# Reading a nanobody interface, edit by edit

The target, a DUF1840 domain-containing protein: MLYRFKSQASADVVMLEPSARHLLEIIGKRPGAPGVITVDQMPAAISALEAAVASEAKMANHGNHDAHAVEDHDARAEQEHVSLHQRVTPLLHMLKESHGEGKDIVWGT

The starting nanobody: QVQLQESGGGLVQAGGSLRLSCTTSGRGVIIASISWFRQAPGEEREFVGAILLKGGTTYYADSVKGRFTISRDNAKNTFYLQMNSLKTEDTAVYYCAAMARDAYSSVGIWNMYWGQGTQVTVSS

This is the structural model for those sequences.
């Protein structure tokens, strides 16, 4: 099942339901129903997504991460898993564009 | 696996201050961040702010910047939301939430876990 986020400020953002539900939870919206992110809500939603992405990035960054043998296996596993940053990016761009243009974001209509 | 309990809510006059606490518990999880949300009657939940456990970086919604501060007890699994210069518009149920993962999983899937909420009422 696909979610389609729409704004007059940008192209549609389409994603699979599990990803959409996760991102909606991060910004405090209830998944599984039609909804809206109003222009006034967008700064808070942007901040929530940025905090979540930063949290994942901090936990994934091991500093001198090293390791040699571990790196061989973990690096490939990380390449196969889509990071939260990659999943958030299209919606984050839509939020920033929609906020700048004063256009709401809707889905489920 | 992670459990969160908010406390410290109550009635306060506008211009006043209140400190909320969020106590976390649970084994076998890694917490990346603690966030605060609020929900006024008839409204959706609204992000208030977050603290990243690594490095302690904080994020705030514009509506609370300069008035609210998130901090952590260095020795405990307790996080605070200090609310100063309260306004009647701050009246809401306040929730803490954790972005956390199973410490034993080889797949790093982060989930959100929510507390039950604590009521804050700001009277004029």
């Amino acid at each position: 099942m696909l979610y389609r986020f729409k704004s007059q400020a940008s192209a549609d953002v389409v994603m699979l339901e599990p990803s959409a539900r996760h991102l909606l939870e991060i910004i405090g919206k209830r998944p599984g129903a039609p909804g809206v992110i109003t222009v006034d809500q967008m700064p808070a939603a942007i901040s929530a997504l940025e905090a979540a992405v930063a949290s994942e990035a901090k936990m994934a960054n091991h500093g001198n991460h090293d390791a040699h043998a571990v790196e061989d296996h973990d690096a490939r596993a990380e390449q196969e898993h889509v990071s939260l940053h990659q999943r958030v990016t299209p919606l984050l761009h839509m939020l920033k564009e929609s906020h700048g243009e004063g256009k709401d974001i809707v889905w489920g209509t | 696996q992670v459990q969160l309990q908010e406390s410290g809510g109550g009635l306060v006059q506008a211009g006043g201050s209140l400190r909320l606490s969020c106590t976390t518990s649970g084994r076998g999880v890694i917490i990346a961040s603690i966030s605060w949300f609020r929900q006024a009657p008839g409204e959706e939940r609204e992000f208030v702010g977050a603290i990243l456990l690594k490095g302690g970086t904080t994020y705030y919604a514009d509506s609370v910047k300069g008035r609210f501060t998130i901090s952590r007890d260095n020795a405990k699994n307790t996080f605070y939301l200090q609310m100063n210069s309260l306004k009647t518009e701050d009246t809401a149920v306040y929730y803490c939430a954790a972005m956390a993962r199973d410490a034993y999983s080889s797949v790093g899937i982060w989930n959100m876990y929510w507390g039950q909420g604590t009521q804050v009422t700001v009277s004029s």

Numbering runs sequentially along each chain, without an antibody numbering scheme. Every structure and binding outcome here is a prediction, with no experimental measurement behind it.

The site is mostly helical. Target residues A44 to M59 meet the nanobody's three binding loops (CDRs) and its framework residue F47, while target H22 to K29 meet CDR3 and more of the framework. Each step edits the best design so far, called the parent.

## Step 1: M99D

Binder M99, in CDR3, rests against target A52 and S55. What does aspartate do here?

Result: Predicted affinity falls sharply, and the parent stays. No reliable binding pose emerges, probably because a short, charged side chain gives up water without finding a partner in this space.

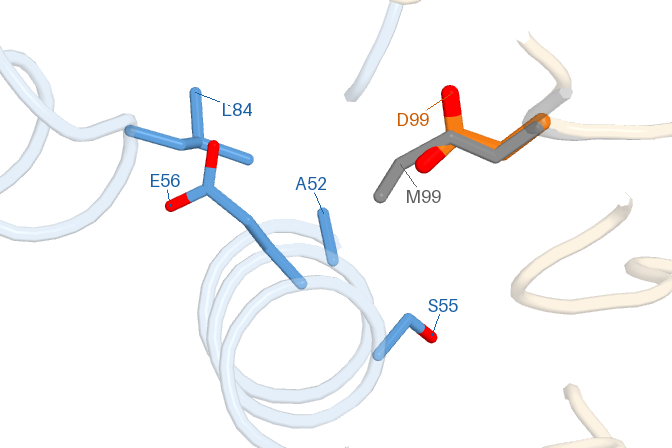
M99D overlaid on the parent's pose near target A52, S55 and E56, with the old side chain gray, the new one orange and target residues blue. Each close-up shows one of several predicted models, with close polar atoms joined by dashes; the text goes by what most predictions agree on, which may be fewer bonds.

## Step 2: S33V + M99P + W110Y

Binder S33, in CDR1, hydrogen-bonds to target S55. In CDR3, M99 touches target A52 and S55, while W110 lies against target E56 and M59 and makes a backbone hydrogen bond to H22. How does replacing all three fare?

Result: This is a much poorer predicted binder and is dropped. Its pose is uncertain. Valine's missing hydroxyl or proline's rigid backbone could be responsible, but the effects cannot be separated.

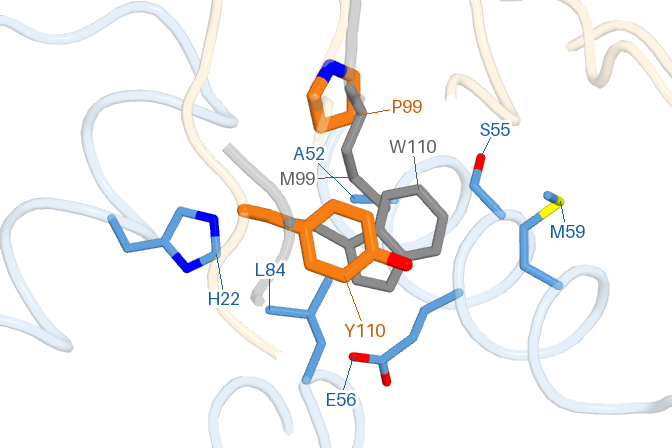
W110Y and M99P overlaid on the parent's pose, with target H22, A52, S55, E56 and M59.

## Step 3: K54R + V107R

Binder K54, in CDR2, contacts target K58 and M59; V107, in CDR3, has no steady partner. What happens with arginine at both?

Result: Predicted affinity rises, making this the parent. R54 keeps those contacts and hydrogen-bonds to the backbone of target H62, while R107 grazes target H81. Binder W114 also gains packing and a hydrogen bond with target E25. Arginine's reach at 54 may help, though neither replacement is tested alone.

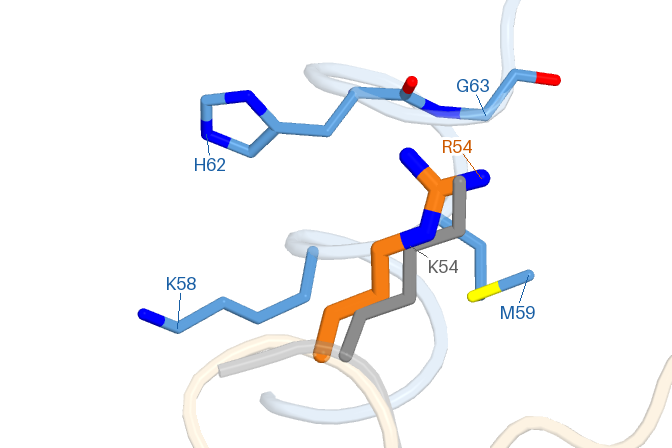
K54R with target K58, M59 and H62.

## Step 4: A32H + A103Y

Binder A32, in CDR1, sits against target S55 and M59; A103, in CDR3, makes no steady contact. What do two ring side chains change?

Result: Predicted affinity is far lower, so the parent remains. No dependable pose is found. Histidine may crowd the target helix, although tyrosine could also disturb CDR3.

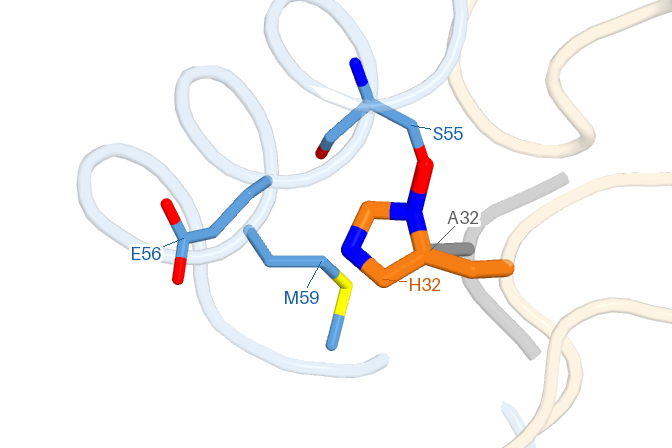
A32H with target S55, E56 and M59.

## Step 5: T57S

Binder T57, in CDR2, brushes target K58. What follows from removing its methyl group?

Result: Predicted affinity is about the same, and the parent stays. Serine brushes K58 too, suggesting the methyl matters little. Binder W114 loses its contacts with target E25 at no evident cost.

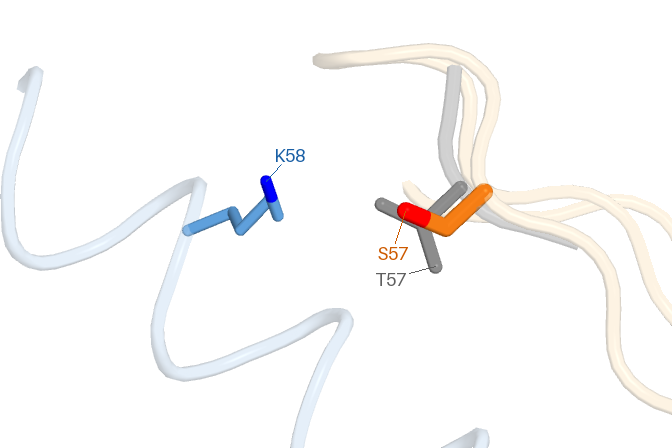
T57S with target K58.

## Step 6: A103S + I109T + W110Y

In the binder's CDR3, A103 and I109 lack steady contacts, while W110 meets target H22, E56 and M59. How does this combination compare?

Result: It is a better predicted binder and becomes the parent. Y110 keeps tryptophan's contacts, T109 grazes target H81, and S103 has no steady partner. Binder M112 gains contact with target I26, while W114 leaves target E25. This step alone cannot assign the credit.

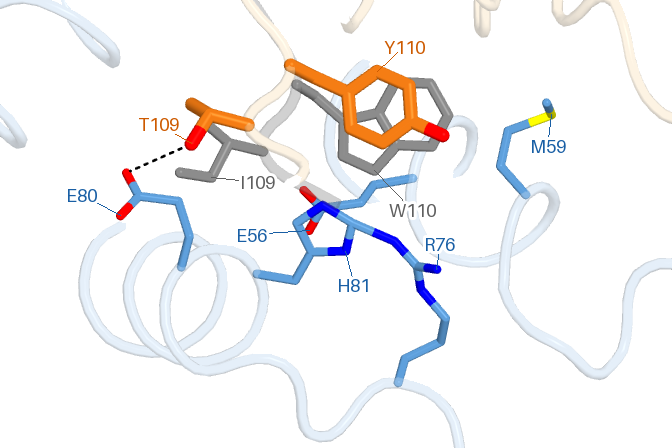
W110Y and I109T with target E56, M59 and H81.

## Step 7: Y59F

Binder Y59, in CDR2, lies on target A51 and A54. What happens without its hydroxyl?

Result: Predicted affinity holds roughly level, and tyrosine is retained. Phenylalanine covers both alanines and adds target E50, and binder W114 regains its hydrogen bond to target E25. The ring probably does the work on this nonpolar patch.

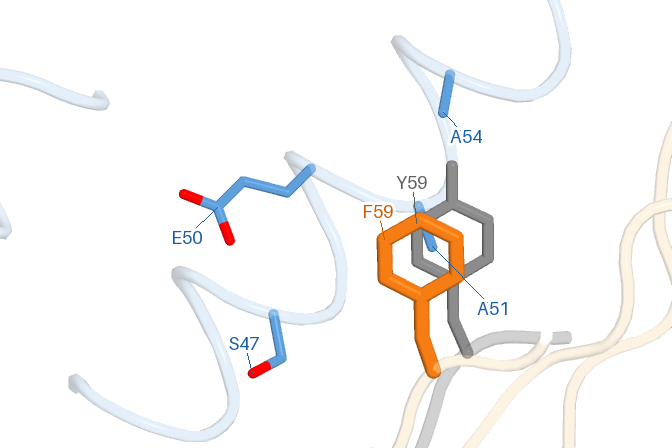
Y59F with target E50, A51 and A54.

## Step 8: S33T + R54Y + G108A

In this parent, S33 only brushes target S55, R54 contacts target K58 and M59, and G108, in CDR3, grazes target H81. What do these replacements do together?

Result: Predicted affinity falls steeply, and none is kept. The complex cannot be placed reliably. Branching at 33, a rigid ring at 54 or lost flexibility at 108 could each contribute.

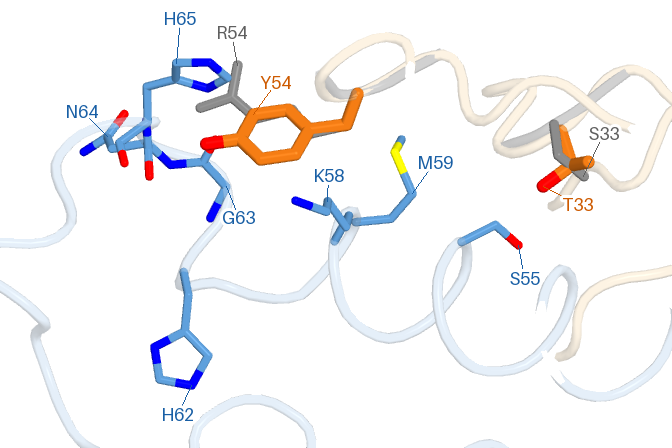
R54Y and S33T overlaid on the parent's pose, with target S55, K58, M59 and H62.

## Step 9: R101S

Binder R101, in CDR3, has no steady target contact. How does a small, neutral side chain compare?

Result: Predicted affinity is essentially unchanged, so the parent stands. Serine has no steady partner either, suggesting this position contributes little.

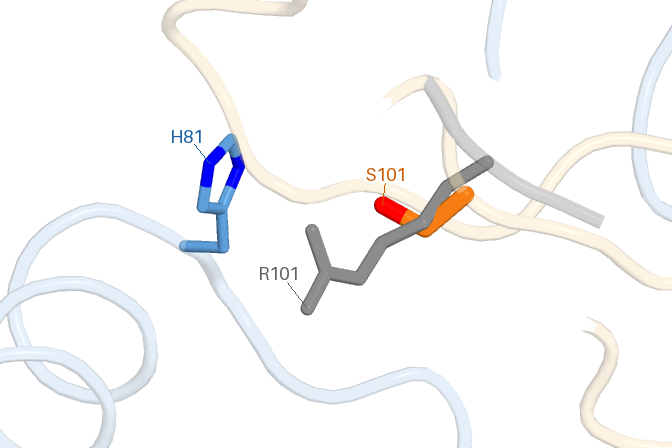
R101S with target H81.

## Step 10: M99D + Y110W

Binder M99 now touches target A52 and E56, and Y110 meets target H22, E56 and M59. What comes of pairing aspartate with tryptophan?

Result: The variant is a far poorer predicted binder and is set aside. As in step 1, no reliable pose emerges. Aspartate is the likely cause, removing nonpolar packing and placing negative charge near target E56.

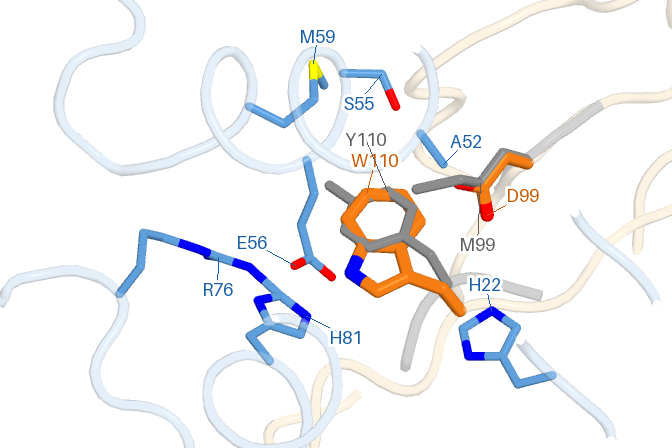
Y110W and M99D overlaid on the parent's pose, with target H22, A52, E56 and M59.

## Step 11: Y110W

Binder Y110 lies against target E56 and M59, with a backbone hydrogen bond to H22. What does tryptophan do alone?

Result: Predicted affinity is lower, and tyrosine stays. Both rings have the same partners, so contacts do not explain the difference. The comparison does suggest that W110Y helps in step 6 and is not the problem in step 2.

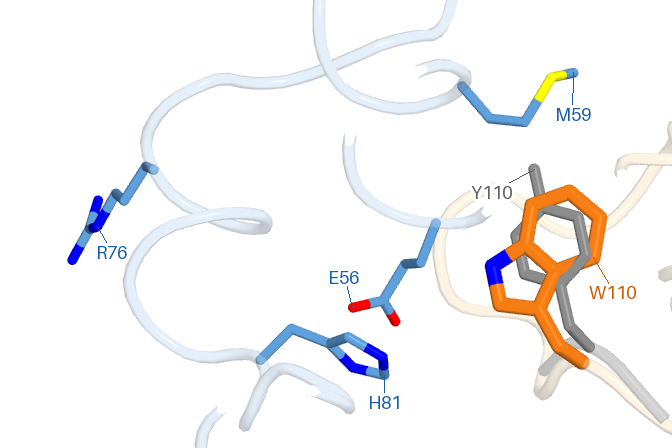
Y110W with target E56, M59, R76 and H81.

## Step 12: T109I

Binder T109 grazes target H81. What happens when isoleucine returns?

Result: Predicted affinity is higher, and the replacement carries forward. I109 only brushes target R87, while binder W114 regains its hydrogen bond to target E25. These contacts explain little, but a nonpolar side chain seems preferred, and step 6 probably gains despite I109T.

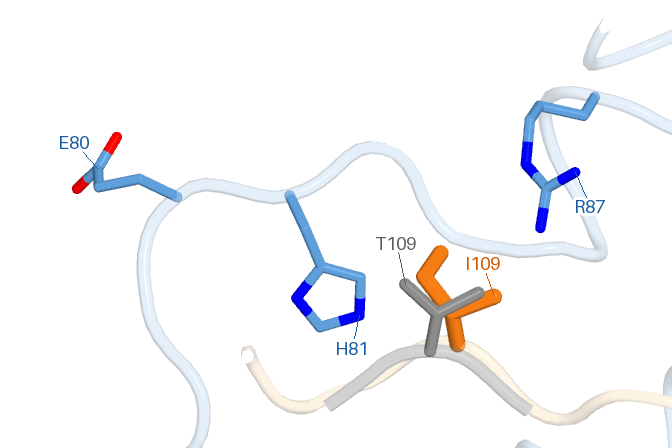
T109I with target E80, H81 and R87.

## Step 13: A50V

Binder A50, in CDR2, lightly touches target A51. How does valine fare?

Result: A large fall in predicted affinity leaves the parent in place. There is no trustworthy pose. Valine's extra methyl groups may not fit against the helix, or may displace neighboring binder side chains.

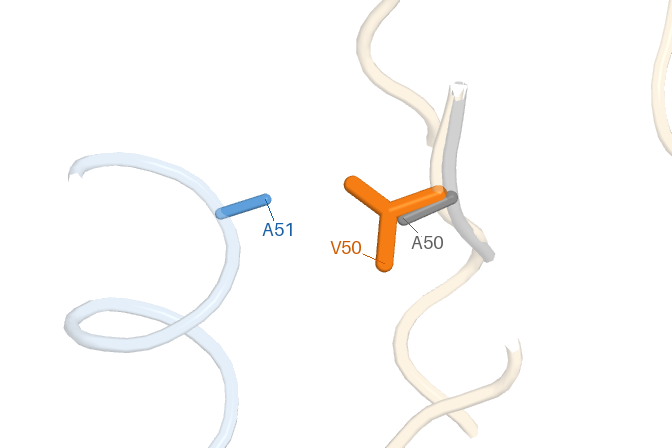
A50V overlaid on the parent's pose, with target A51.

## Step 14: I30G

Binder I30, in CDR1, skims target M59. What does removing its side chain do?

Result: Predicted affinity is much lower, so isoleucine stays. Glycine makes no steady contact, but so small a loss hardly explains the outcome. Isoleucine may support a loop shape that flexible glycine cannot hold.

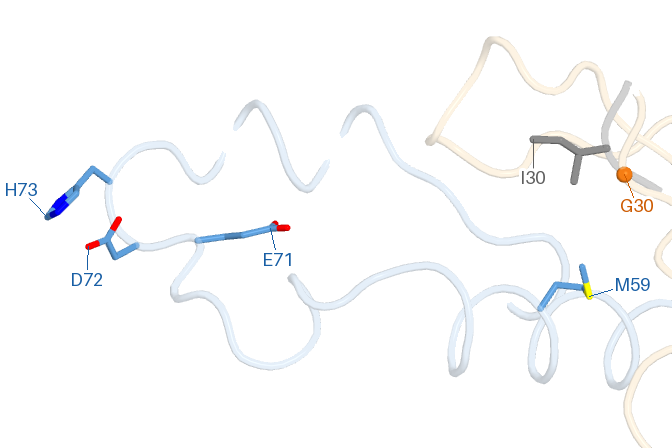
I30G with target M59, E71, D72 and H73.

## Step 15: G108T

Binder G108 has no steady target contact in this parent. What does threonine change?

Result: Predicted affinity falls, and glycine is kept. Threonine finds no steady partner, although binder L52 gains contact with target K58. Perhaps CDR3 needs a backbone bend that glycine adopts more easily.

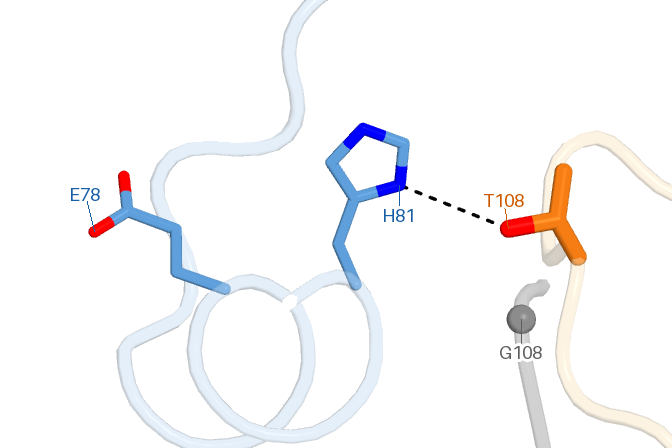
G108T with target E78 and H81.

## Step 16: S33N

Binder S33 just brushes target S55. How does asparagine compare?

Result: This better predicted binder becomes the parent. N33 both hydrogen-bonds to and rests against target S55, which binder M99 also touches again. The longer, polar side chain plausibly reaches S55 more easily, without the branching near the backbone of valine or threonine.

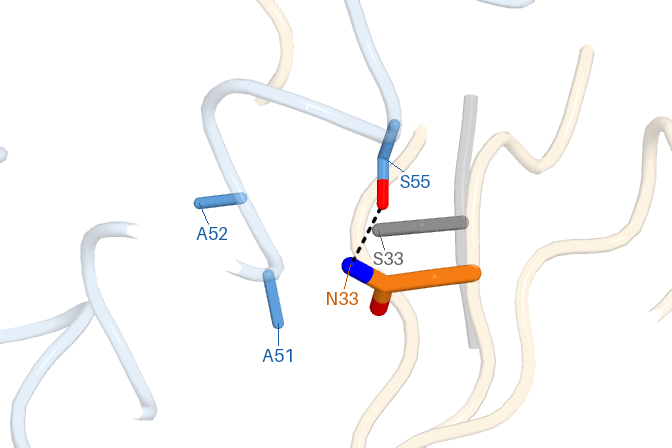
S33N with target A51, A52 and S55.

## What this target wants

The best design overall: QVQLQESGGGLVQAGGSLRLSCTTSGRGVIIANISWFRQAPGEEREFVGAILLRGGTTYYADSVKGRFTISRDNAKNTFYLQMNSLKTEDTAVYYCAAMARDSYSSRGIYNMYWGQGTQVTVSS

It carries S33N + K54R + A103S + V107R + W110Y. Its predicted affinity is far higher than the start's, and its interface is modelled with confidence.

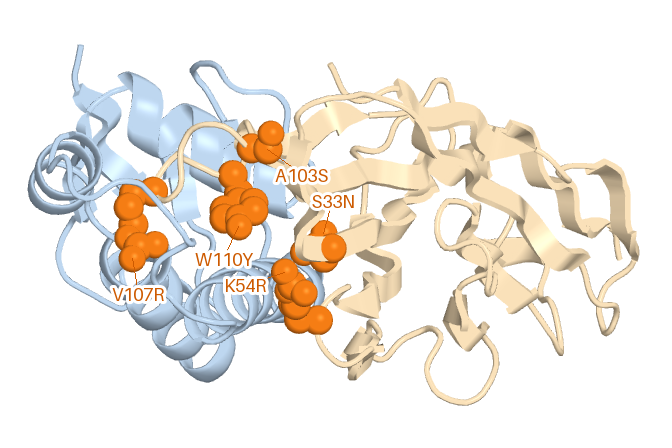
The whole final complex, with the target pale blue, the binder pale orange and side chains that differ from the start as orange spheres.

The predictions favor a close fit along the target helix bearing A51, A52, S55 and M59. On the binder, that means asparagine at 33 for hydrogen bonding, nonpolar methionine at 99, an aromatic ring at 59, and tyrosine over tryptophan at 110. Alanine suits 50 and probably 32. Isoleucine is preferred to threonine at 109, where it finally rests on target H81. Arginine at 54 reaches target H62, though its benefit is seen only alongside V107R.

Binder F37, E44, R45, M112 and W114 cover target E25 to K29, including a salt bridge from E44 to K29, while binder F47 and L52 lie along the main helix. These positions are untested.

The predictions disfavor aspartate at binder position 99, added bulk at 50 and possibly 32, glycine at 30, and threonine at 108. Even a residue with little target contact may be shaping the loop that presents the others.